User: The target is a fibronectin type-III domain of human cardiac myosin-binding protein C: EPTHLAVEDVSDTTVSLKWRPPERVGAGGLDGYSVEYCPEGCSEWVAALQGLTEHTSILVKDLPTGARLLFRVRAHNMAGPGAPVTTTEPVTVQEI
The starting binder is a nanobody, numbered sequentially along its chain: QVQLVETGGGLVQPGGSLRLSCAASGFTSGPLYMGWARQVPGKGLEWVSYIWSGGNTYYQDSVKGRFTISRDNAKSTVYLQMNSLKPEDTAVYYCATAHFPYGYPYPRMSWGQGTQVTVSS

The predicted pose of the binder on its target:
């Protein structure tokens, strides 16, 4: 799983996240990361991007102001997705 | 491309009710969320209410208990039932959605043309 998932910055419509690669990468290496978010109290997670990113950061745009969201990141390899790391408290999409 | 068509606006007396509808078409995948923002004269846009793909809802404080958002996934339509309307609810109401465009991995917003709601004696 990725480590050190942190919210780097928040605006009225965006959330910037960063993390570190997992300590172990299986045979065949890392394919990338998926990022999802979930409104506080949700039952289903929503993709922040279609597919995977090779980067260890993302700017999630076009979020509705006032939303309270949890974010999670998974590393993917040839065996599929790993365990996620999730933000510990909801992030409010609002500057200041 | 994604198209949003709002209906249901109009003139209503204080205390009255209106139901806004927003029909969406052209998604390549389902929307992440859909909802309503309004443009009050002399102010910027503000979110009123939205519903996430998983069903969770949001309401701004000034409309809680008076407005109800709902959706019909089979028709790709979202509704805003507006009860106990006040003059301060007067605005142009825009339907908005976030979705994934074809060939682009990040979401983008699409907006309707707006429908006028006027609450006046």
């Amino acid at each position: 799983e990725p480590t050190h998932l942190a919210v780097e910055d928040v605006s009225d419509t965006t959330v910037s996240l960063k993390w570190r690669p997992p300590e172990r990468v299986g045979a065949g290496g890392l394919d990338g990361y998926s990022v999802e978010y979930c409104p506080e109290g949700c039952s289903e997670w929503v993709a922040a991007l279609q597919g995977l990113t090779e980067h260890t950061s993302i700017l999630v745009k076009d979020l509705p102001t006032g939303a309270r969201l949890l974010f999670r990141v998974r590393a993917h390899n040839m065996a599929g997705p790993g365990a996620p790391v999730t933000t510990t408290e909801p992030v409010t999409v609002q500057e200041i | 491309q994604v198209q949003l068509v709002e209906t249901g606006g109009g003139l209503v007396q204080p205390g009255g009710s209106l139901r806004l509808s927003c029909a969406a078409s052209g998604f390549t995948s389902g929307p992440l969320y859909m909802g309503w923002a309004r443009q009050v004269p002399g102010k910027g846009l503000e979110w009123v209410s939205y519903i996430w793909s998983g069903g969770n809802t949001y309401y701004q404080d000034s409309v809680k208990g008076r407005f109800t958002i709902s959706r019909d996934n089979a028709k790709s339509t979202v509704y805003l039932q507006m009860n106990s309307l006040k003059p301060e609810d007067t605005a142009v109401y825009y339907c908005a959605t976030a979705h994934f465009p074809y060939g682009y991995p990040y979401p983008r917003m699409s907006w309707g043309q707006g429908t006028q709601v006027t609450v006046s004696s």
Where do they meet?

Model: The binder's CDR2, with Tyr33 and framework Trp47, covers a target patch around Pro39 and Pro64. CDR3 lies along target Ala47 to Gln50 and reaches Asp62. All structures and binding outcomes here come from a predictive model, not from measurement.

User: Would you expect p.Tyr58Trp with p.Met109Ile in the binder to destabilise the complex?

Model: No, it is likely much more stable, and this mutant becomes the incumbent. Tyr58 only grazes target Gly66, whereas tryptophan packs against it and hydrogen-bonds to its backbone. Binder Tyr50 gains a bond to target Thr65's backbone, and Ile109 keeps methionine's contact with target Asp62. Neither mutation can take sole credit.

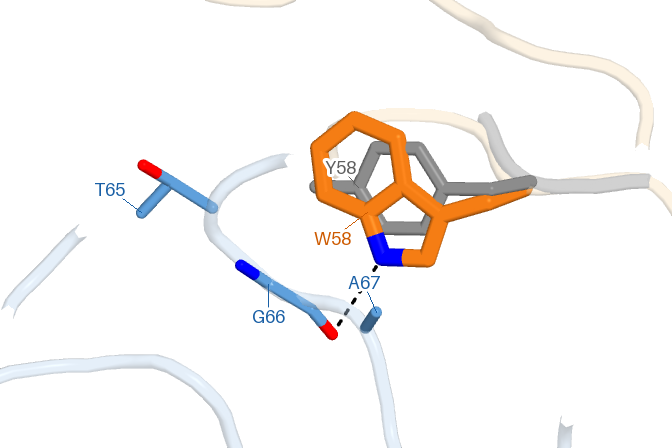
p.Tyr58Trp beside target Thr65, Gly66 and Ala67, with the old side chain gray, the new one orange and the target blue. Throughout, dashed lines are the polar contacts of just the one model drawn; the text counts only contacts that most of the models share.

User: Does p.Pro105Phe favour binding or disfavour it?

Model: Neither, the predictions suggest, so proline stays. This CDR3 position keeps its backbone hydrogen bond to target Gln50. The ring adds packing from target Leu49 to Leu52, without evident benefit.

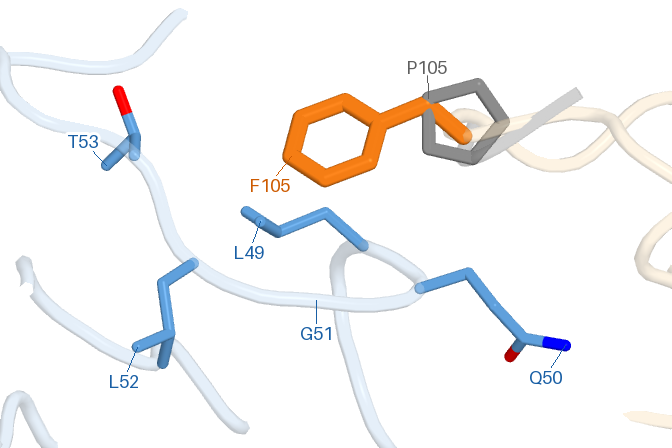
p.Pro105Phe beside target Leu49 to Thr53.

User: Would p.Tyr50Phe tighten or loosen the grip on the target?

Model: Loosen it sharply, as modelled. The CDR2 ring still rests on target Pro64 and Ala67, but the hydrogen bonds to the Thr65 and Ala67 backbone disappear. Only the hydroxyl is removed, so it probably anchors the binder here.

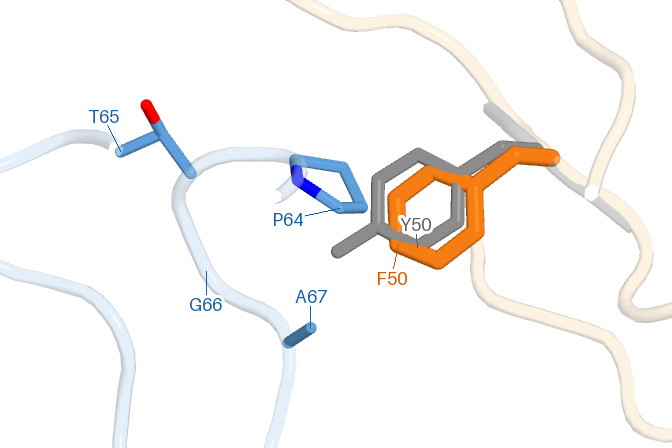
p.Tyr50Phe beside target Pro64 to Ala67.

User: Is the mutant with p.Trp52Tyr and p.Ser53Tyr a weaker or stronger partner?

Model: Far weaker in the predictions, with no reliable placement on the target. In the incumbent, Trp52 sits against target Tyr37, Pro39, Pro64, Ala67 and Leu69, while Ser53 skims Glu44 and Val46. A hydroxyl on that hydrophobic patch, or bulk at 53, could be responsible.

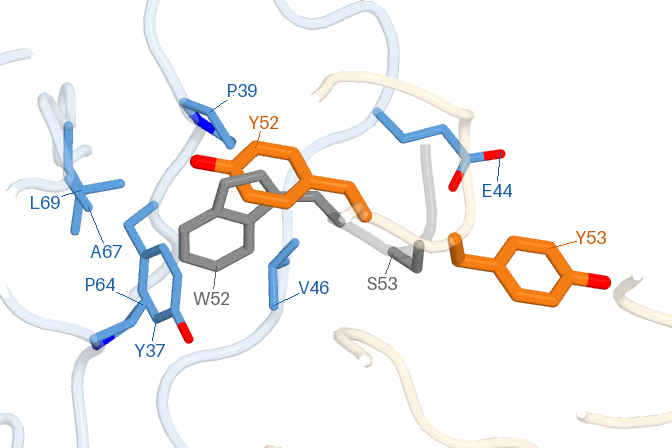
p.Trp52Tyr and p.Ser53Tyr laid onto the earlier pose, near target Tyr37, Pro39, Val46 and Pro64.

User: Is p.Asn56Gln with p.Trp58Asn worse at binding than the incumbent?

Model: Yes, it is predicted to be far worse. Gln56 still meets target Pro39 and Cys42 but lacks asparagine's bond to the Glu40 backbone. The short Asn58 loses hold of target Gly66, and binder Tyr50 loses its Thr65 bond. Either mutation may contribute.

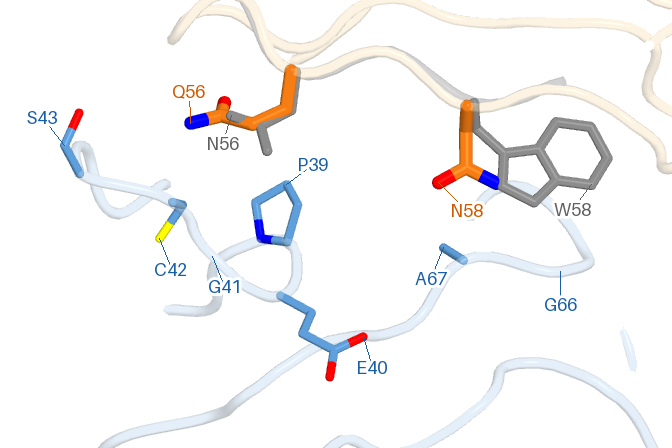
p.Asn56Gln and p.Trp58Asn near target Pro39, Glu40, Cys42 and Gly66.

User: Would you expect p.Tyr106Ile to destabilise the complex?

Model: Yes, it is likely destabilised. Tyr106 in CDR3 leans on target Leu49, while isoleucine, perhaps too short, makes no lasting contact. New packing of binder Pro105 on target Gln50 does not appear to compensate.

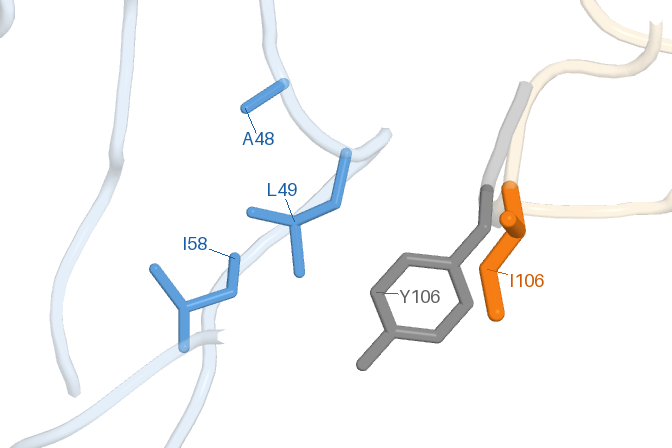
p.Tyr106Ile near target Ala48, Leu49 and Ile58.

User: Does p.Trp52Phe favour binding or disfavour it?

Model: It favours predicted binding and becomes the incumbent. Phenylalanine keeps target Tyr37, Pro39, Pro64 and Leu69 but drops Ala67. The contacts alone don't explain the gain, though a smaller, wholly nonpolar ring may fit more comfortably.

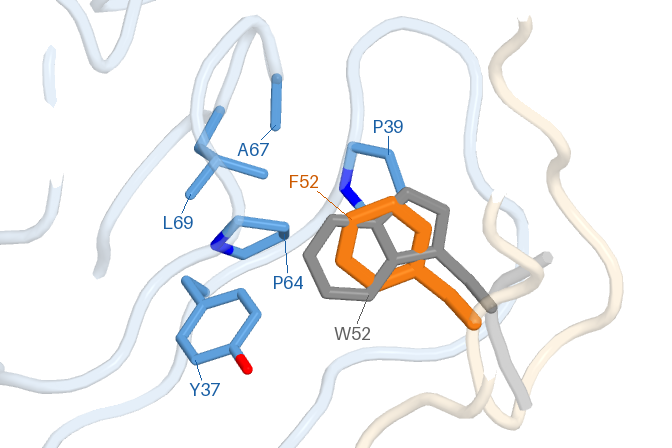
p.Trp52Phe among target Tyr37, Pro39, Pro64, Ala67 and Leu69.

User: Would p.Asn56Asp tighten or loosen the grip?

Model: It is expected to loosen it greatly. Aspartate keeps target Cys42 and gains hydrogen bonds to Ser43, but leaves Pro39, and binder Tyr50 loses its Thr65 bond. Negative charge may be unwelcome near target Glu40 and Glu44.

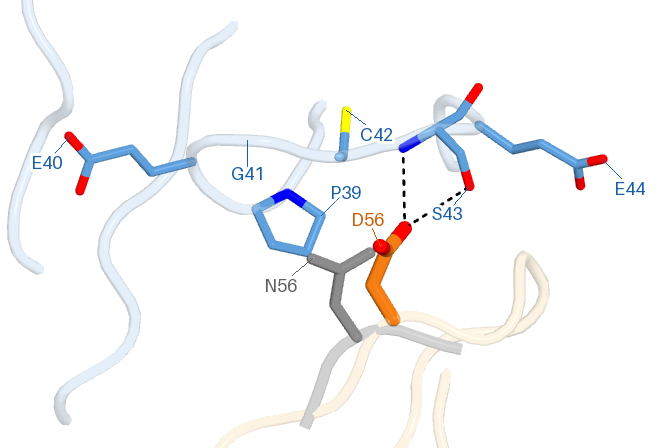
p.Asn56Asp beside target Pro39 to Glu44.

User: Does p.Gly54Thr with p.Pro105Gln make a weaker or stronger partner?

Model: Stronger, the model suggests, and this is the new incumbent. Gly54 in CDR2 hardly reaches the target, whereas threonine packs against Cys42 and Glu44. Gln105 retains the backbone bond to target Gln50, packs on Leu49 and Gln50, and adds bonds to the Gln50 and Leu52 backbone. Binder Phe52 also picks up target Ala67. Glutamine's amide plausibly suits exposed backbone, but Thr54 may share the credit.

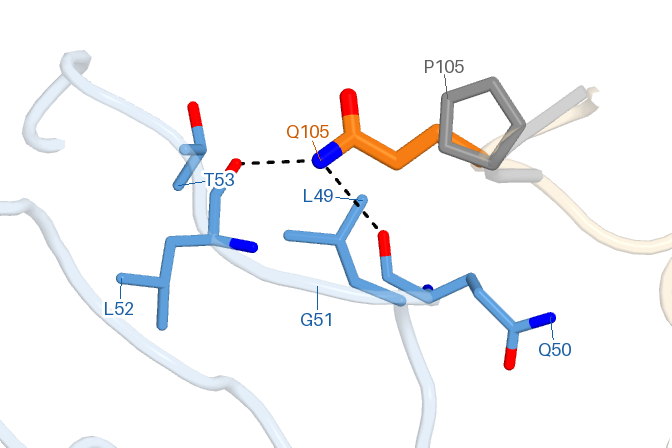
p.Pro105Gln beside target Leu49 to Thr53.

User: Is p.Tyr33Leu with p.Phe100Gln worse at binding than the incumbent?

Model: Yes, far worse in the predictions, which find no convincing arrangement. The incumbent's Tyr33, in CDR1, bonds to target Asp62's backbone and packs on Pro64. Its Phe100, in CDR3, covers target Ala47 to Gln50. Leucine has no hydroxyl and glutamine no ring, so either loss could matter.

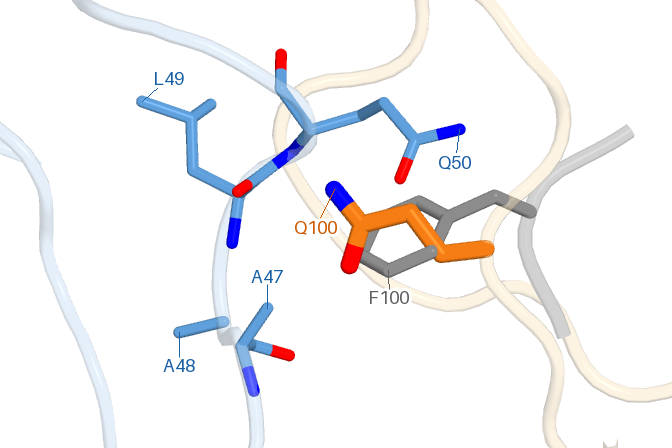
p.Phe100Gln laid onto the earlier pose, beside target Ala47 to Gln50.

User: Would you expect p.Phe52Tyr with p.Ser53Phe to destabilise the complex?

Model: Yes, it is likely severely destabilised. Tyr52 keeps only Pro39 of the target's hydrophobic patch, although Phe53 now packs on Val46. Binder Tyr50 loses its Thr65 bond, and Phe100 loses target Ala48. Again tyrosine at 52 comes with a ring at 53, so their effects can't be separated.

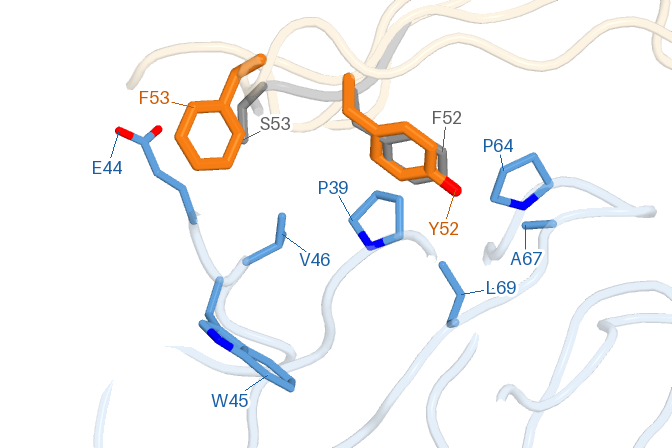
p.Phe52Tyr and p.Ser53Phe near target Pro39, Val46, Pro64 and Leu69.

User: Does p.Tyr33Ser with p.Trp58Phe favour binding or disfavour it?

Model: It strongly disfavours computed binding. Ser33 holds neither target Asp62 nor Pro64. Phe58 spreads across target Pro64 to Ala67 but lacks tryptophan's ring NH and its bond to Gly66. Binder Leu32 leaves target Val46, and Tyr50 loses its Thr65 and Ala67 bonds. Broader packing seems not to make up for these losses.

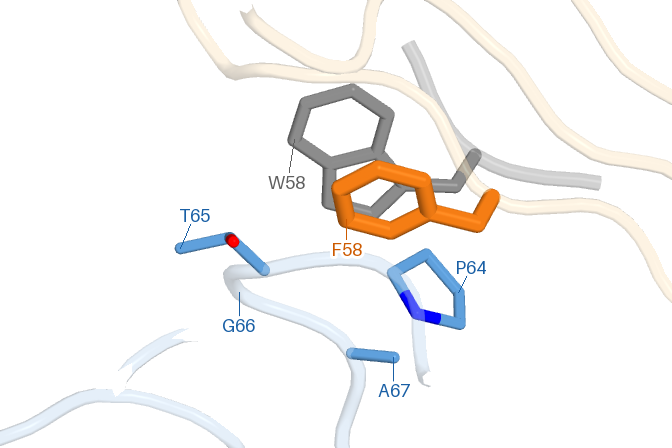
p.Trp58Phe beside target Pro64 to Ala67.

User: Would p.Tyr33Arg with p.Phe52Pro tighten or loosen the grip?

Model: Loosen it drastically, as modelled, leaving no trustworthy pose. Both rings that normally press on target Pro64 are gone. Arginine brings charge near a hydrophobic surface, and proline may distort CDR2.

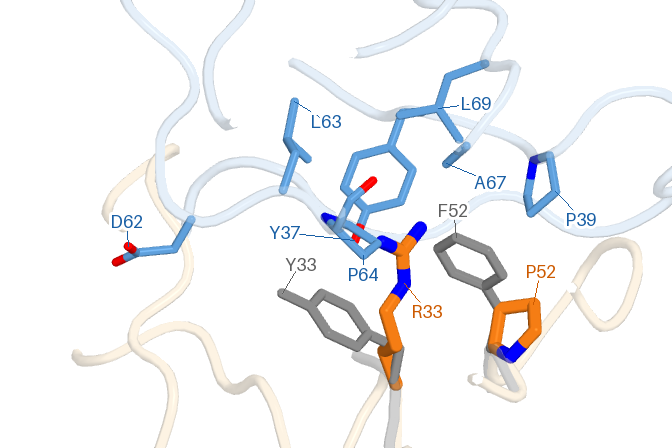
p.Tyr33Arg and p.Phe52Pro laid onto the earlier pose, near target Tyr37, Pro39, Asp62 and Pro64.

User: Does p.Tyr50His with p.Gln105Glu make a weaker or stronger partner?

Model: Much weaker, the model suggests, and its position is uncertain. Histidine may be too short for Tyr50's bonds to the backbone of target Pro64, Thr65 and Ala67. Glutamate lacks the amide with which Gln105 can donate bonds to the backbone of target Gln50 and Leu52.

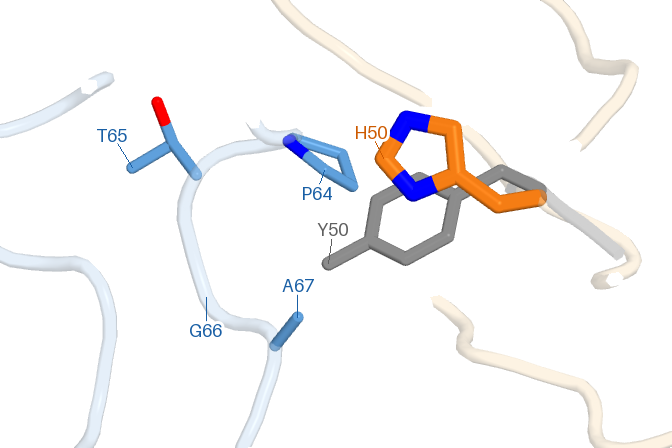
p.Tyr50His laid onto the earlier pose, beside target Pro64 to Ala67.

User: Is p.Tyr33Asp with p.Phe100Ser worse at binding than the incumbent?

Model: Yes, it is predicted to be far worse, with no dependable docking. Small polar side chains replace the rings that cover target Pro64 and Ala47 to Gln50. Asp33 might also repel target Asp62.

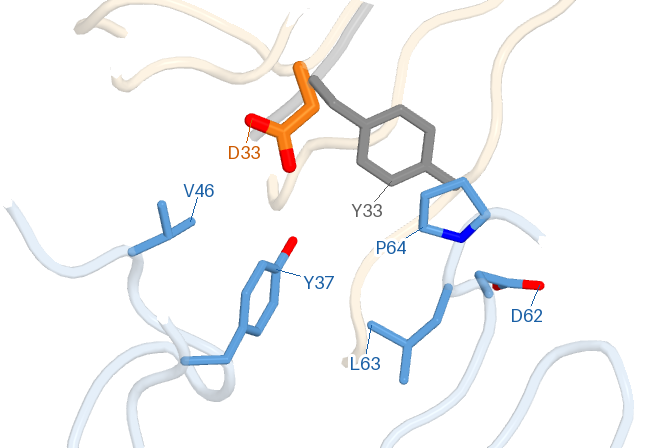
p.Tyr33Asp laid onto the earlier pose, near target Tyr37, Val46, Asp62 and Pro64.

User: Would you expect p.Leu32Ile with p.Asn56Arg to destabilise the complex?

Model: Yes, it is likely much less stable, for reasons the contacts don't reveal. Ile32 in CDR1 still touches target Val46. Arg56 keeps target Pro39 and Cys42 and even adds a bond to Glu40's backbone.

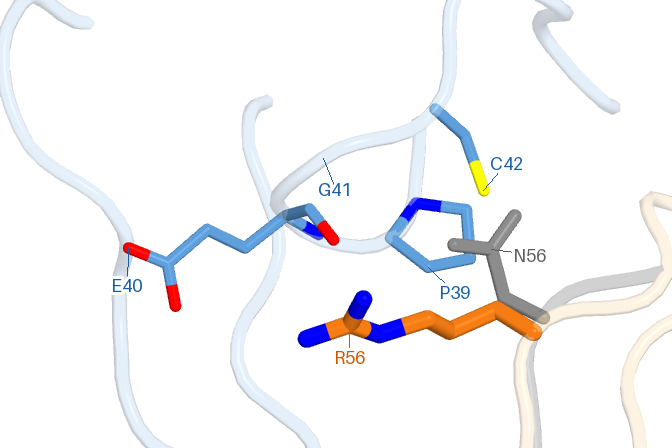
p.Asn56Arg beside target Pro39 to Cys42.

User: Does p.Ser53Phe with p.Thr54Lys favour binding or disfavour it?

Model: It heavily disfavours predicted binding. Ser53 brushes target Val46, but Phe53 finds no stable partner. Lys54 keeps target Glu44 and loses Cys42. Binder Asn56 also leaves Cys42, and Phe52 leaves target Ala67, so the added bulk may displace CDR2.

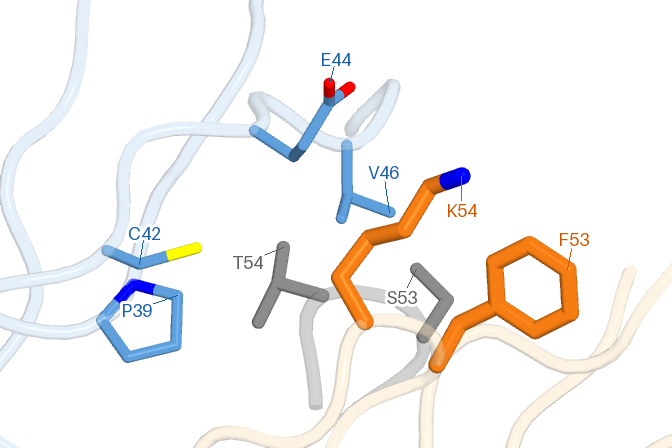
p.Ser53Phe and p.Thr54Lys near target Pro39, Cys42, Glu44 and Val46.

User: Which design comes out best?

Model: The incumbent carrying p.Trp52Phe, p.Gly54Thr, p.Tyr58Trp, p.Pro105Gln and p.Met109Ile. It is predicted to bind far better than the start, with a confidently modelled interface: QVQLVETGGGLVQPGGSLRLSCAASGFTSGPLYMGWARQVPGKGLEWVSYIFSTGNTWYQDSVKGRFTISRDNAKSTVYLQMNSLKPEDTAVYYCATAHFPYGYQYPRISWGQGTQVTVSS

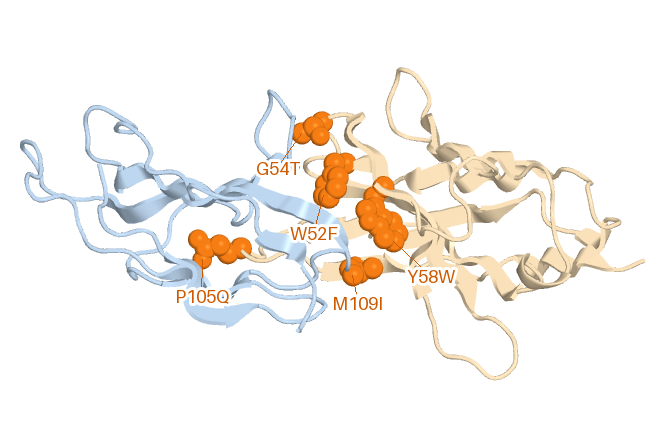
The final complex, with the target pale blue, the binder pale orange and side chains that differ from the start as orange spheres.

User: What does this target want from a binder?

Model: The predictions favour aromatic packing combined with hydrogen bonds to target backbone. Single mutations support binder Tyr50, whose hydroxyl reaches the Pro64 to Ala67 stretch, and Phe52 on the hydrophobic patch around Tyr37, Pro39 and Leu69. They also support neutral Asn56 by target Pro39 and Cys42, and Tyr106 on Leu49.

Paired mutations give less certain support to binder Trp58 at target Gly66, Thr54 at Cys42 and Glu44, Gln105 along Leu49 to Leu52, and Ile109 at Asp62. They also suggest keeping the rings of Tyr33, by target Asp62 and Pro64, and Phe100, over Ala47 to Gln50.

The predictions argue against removing Tyr50's hydroxyl, putting aspartate at 56 or replacing Tyr106 with isoleucine. Tyrosine at 52, rings at 53 and new charges are also suspect, though these come from paired changes. Extra contacts alone do not guarantee better predicted binding.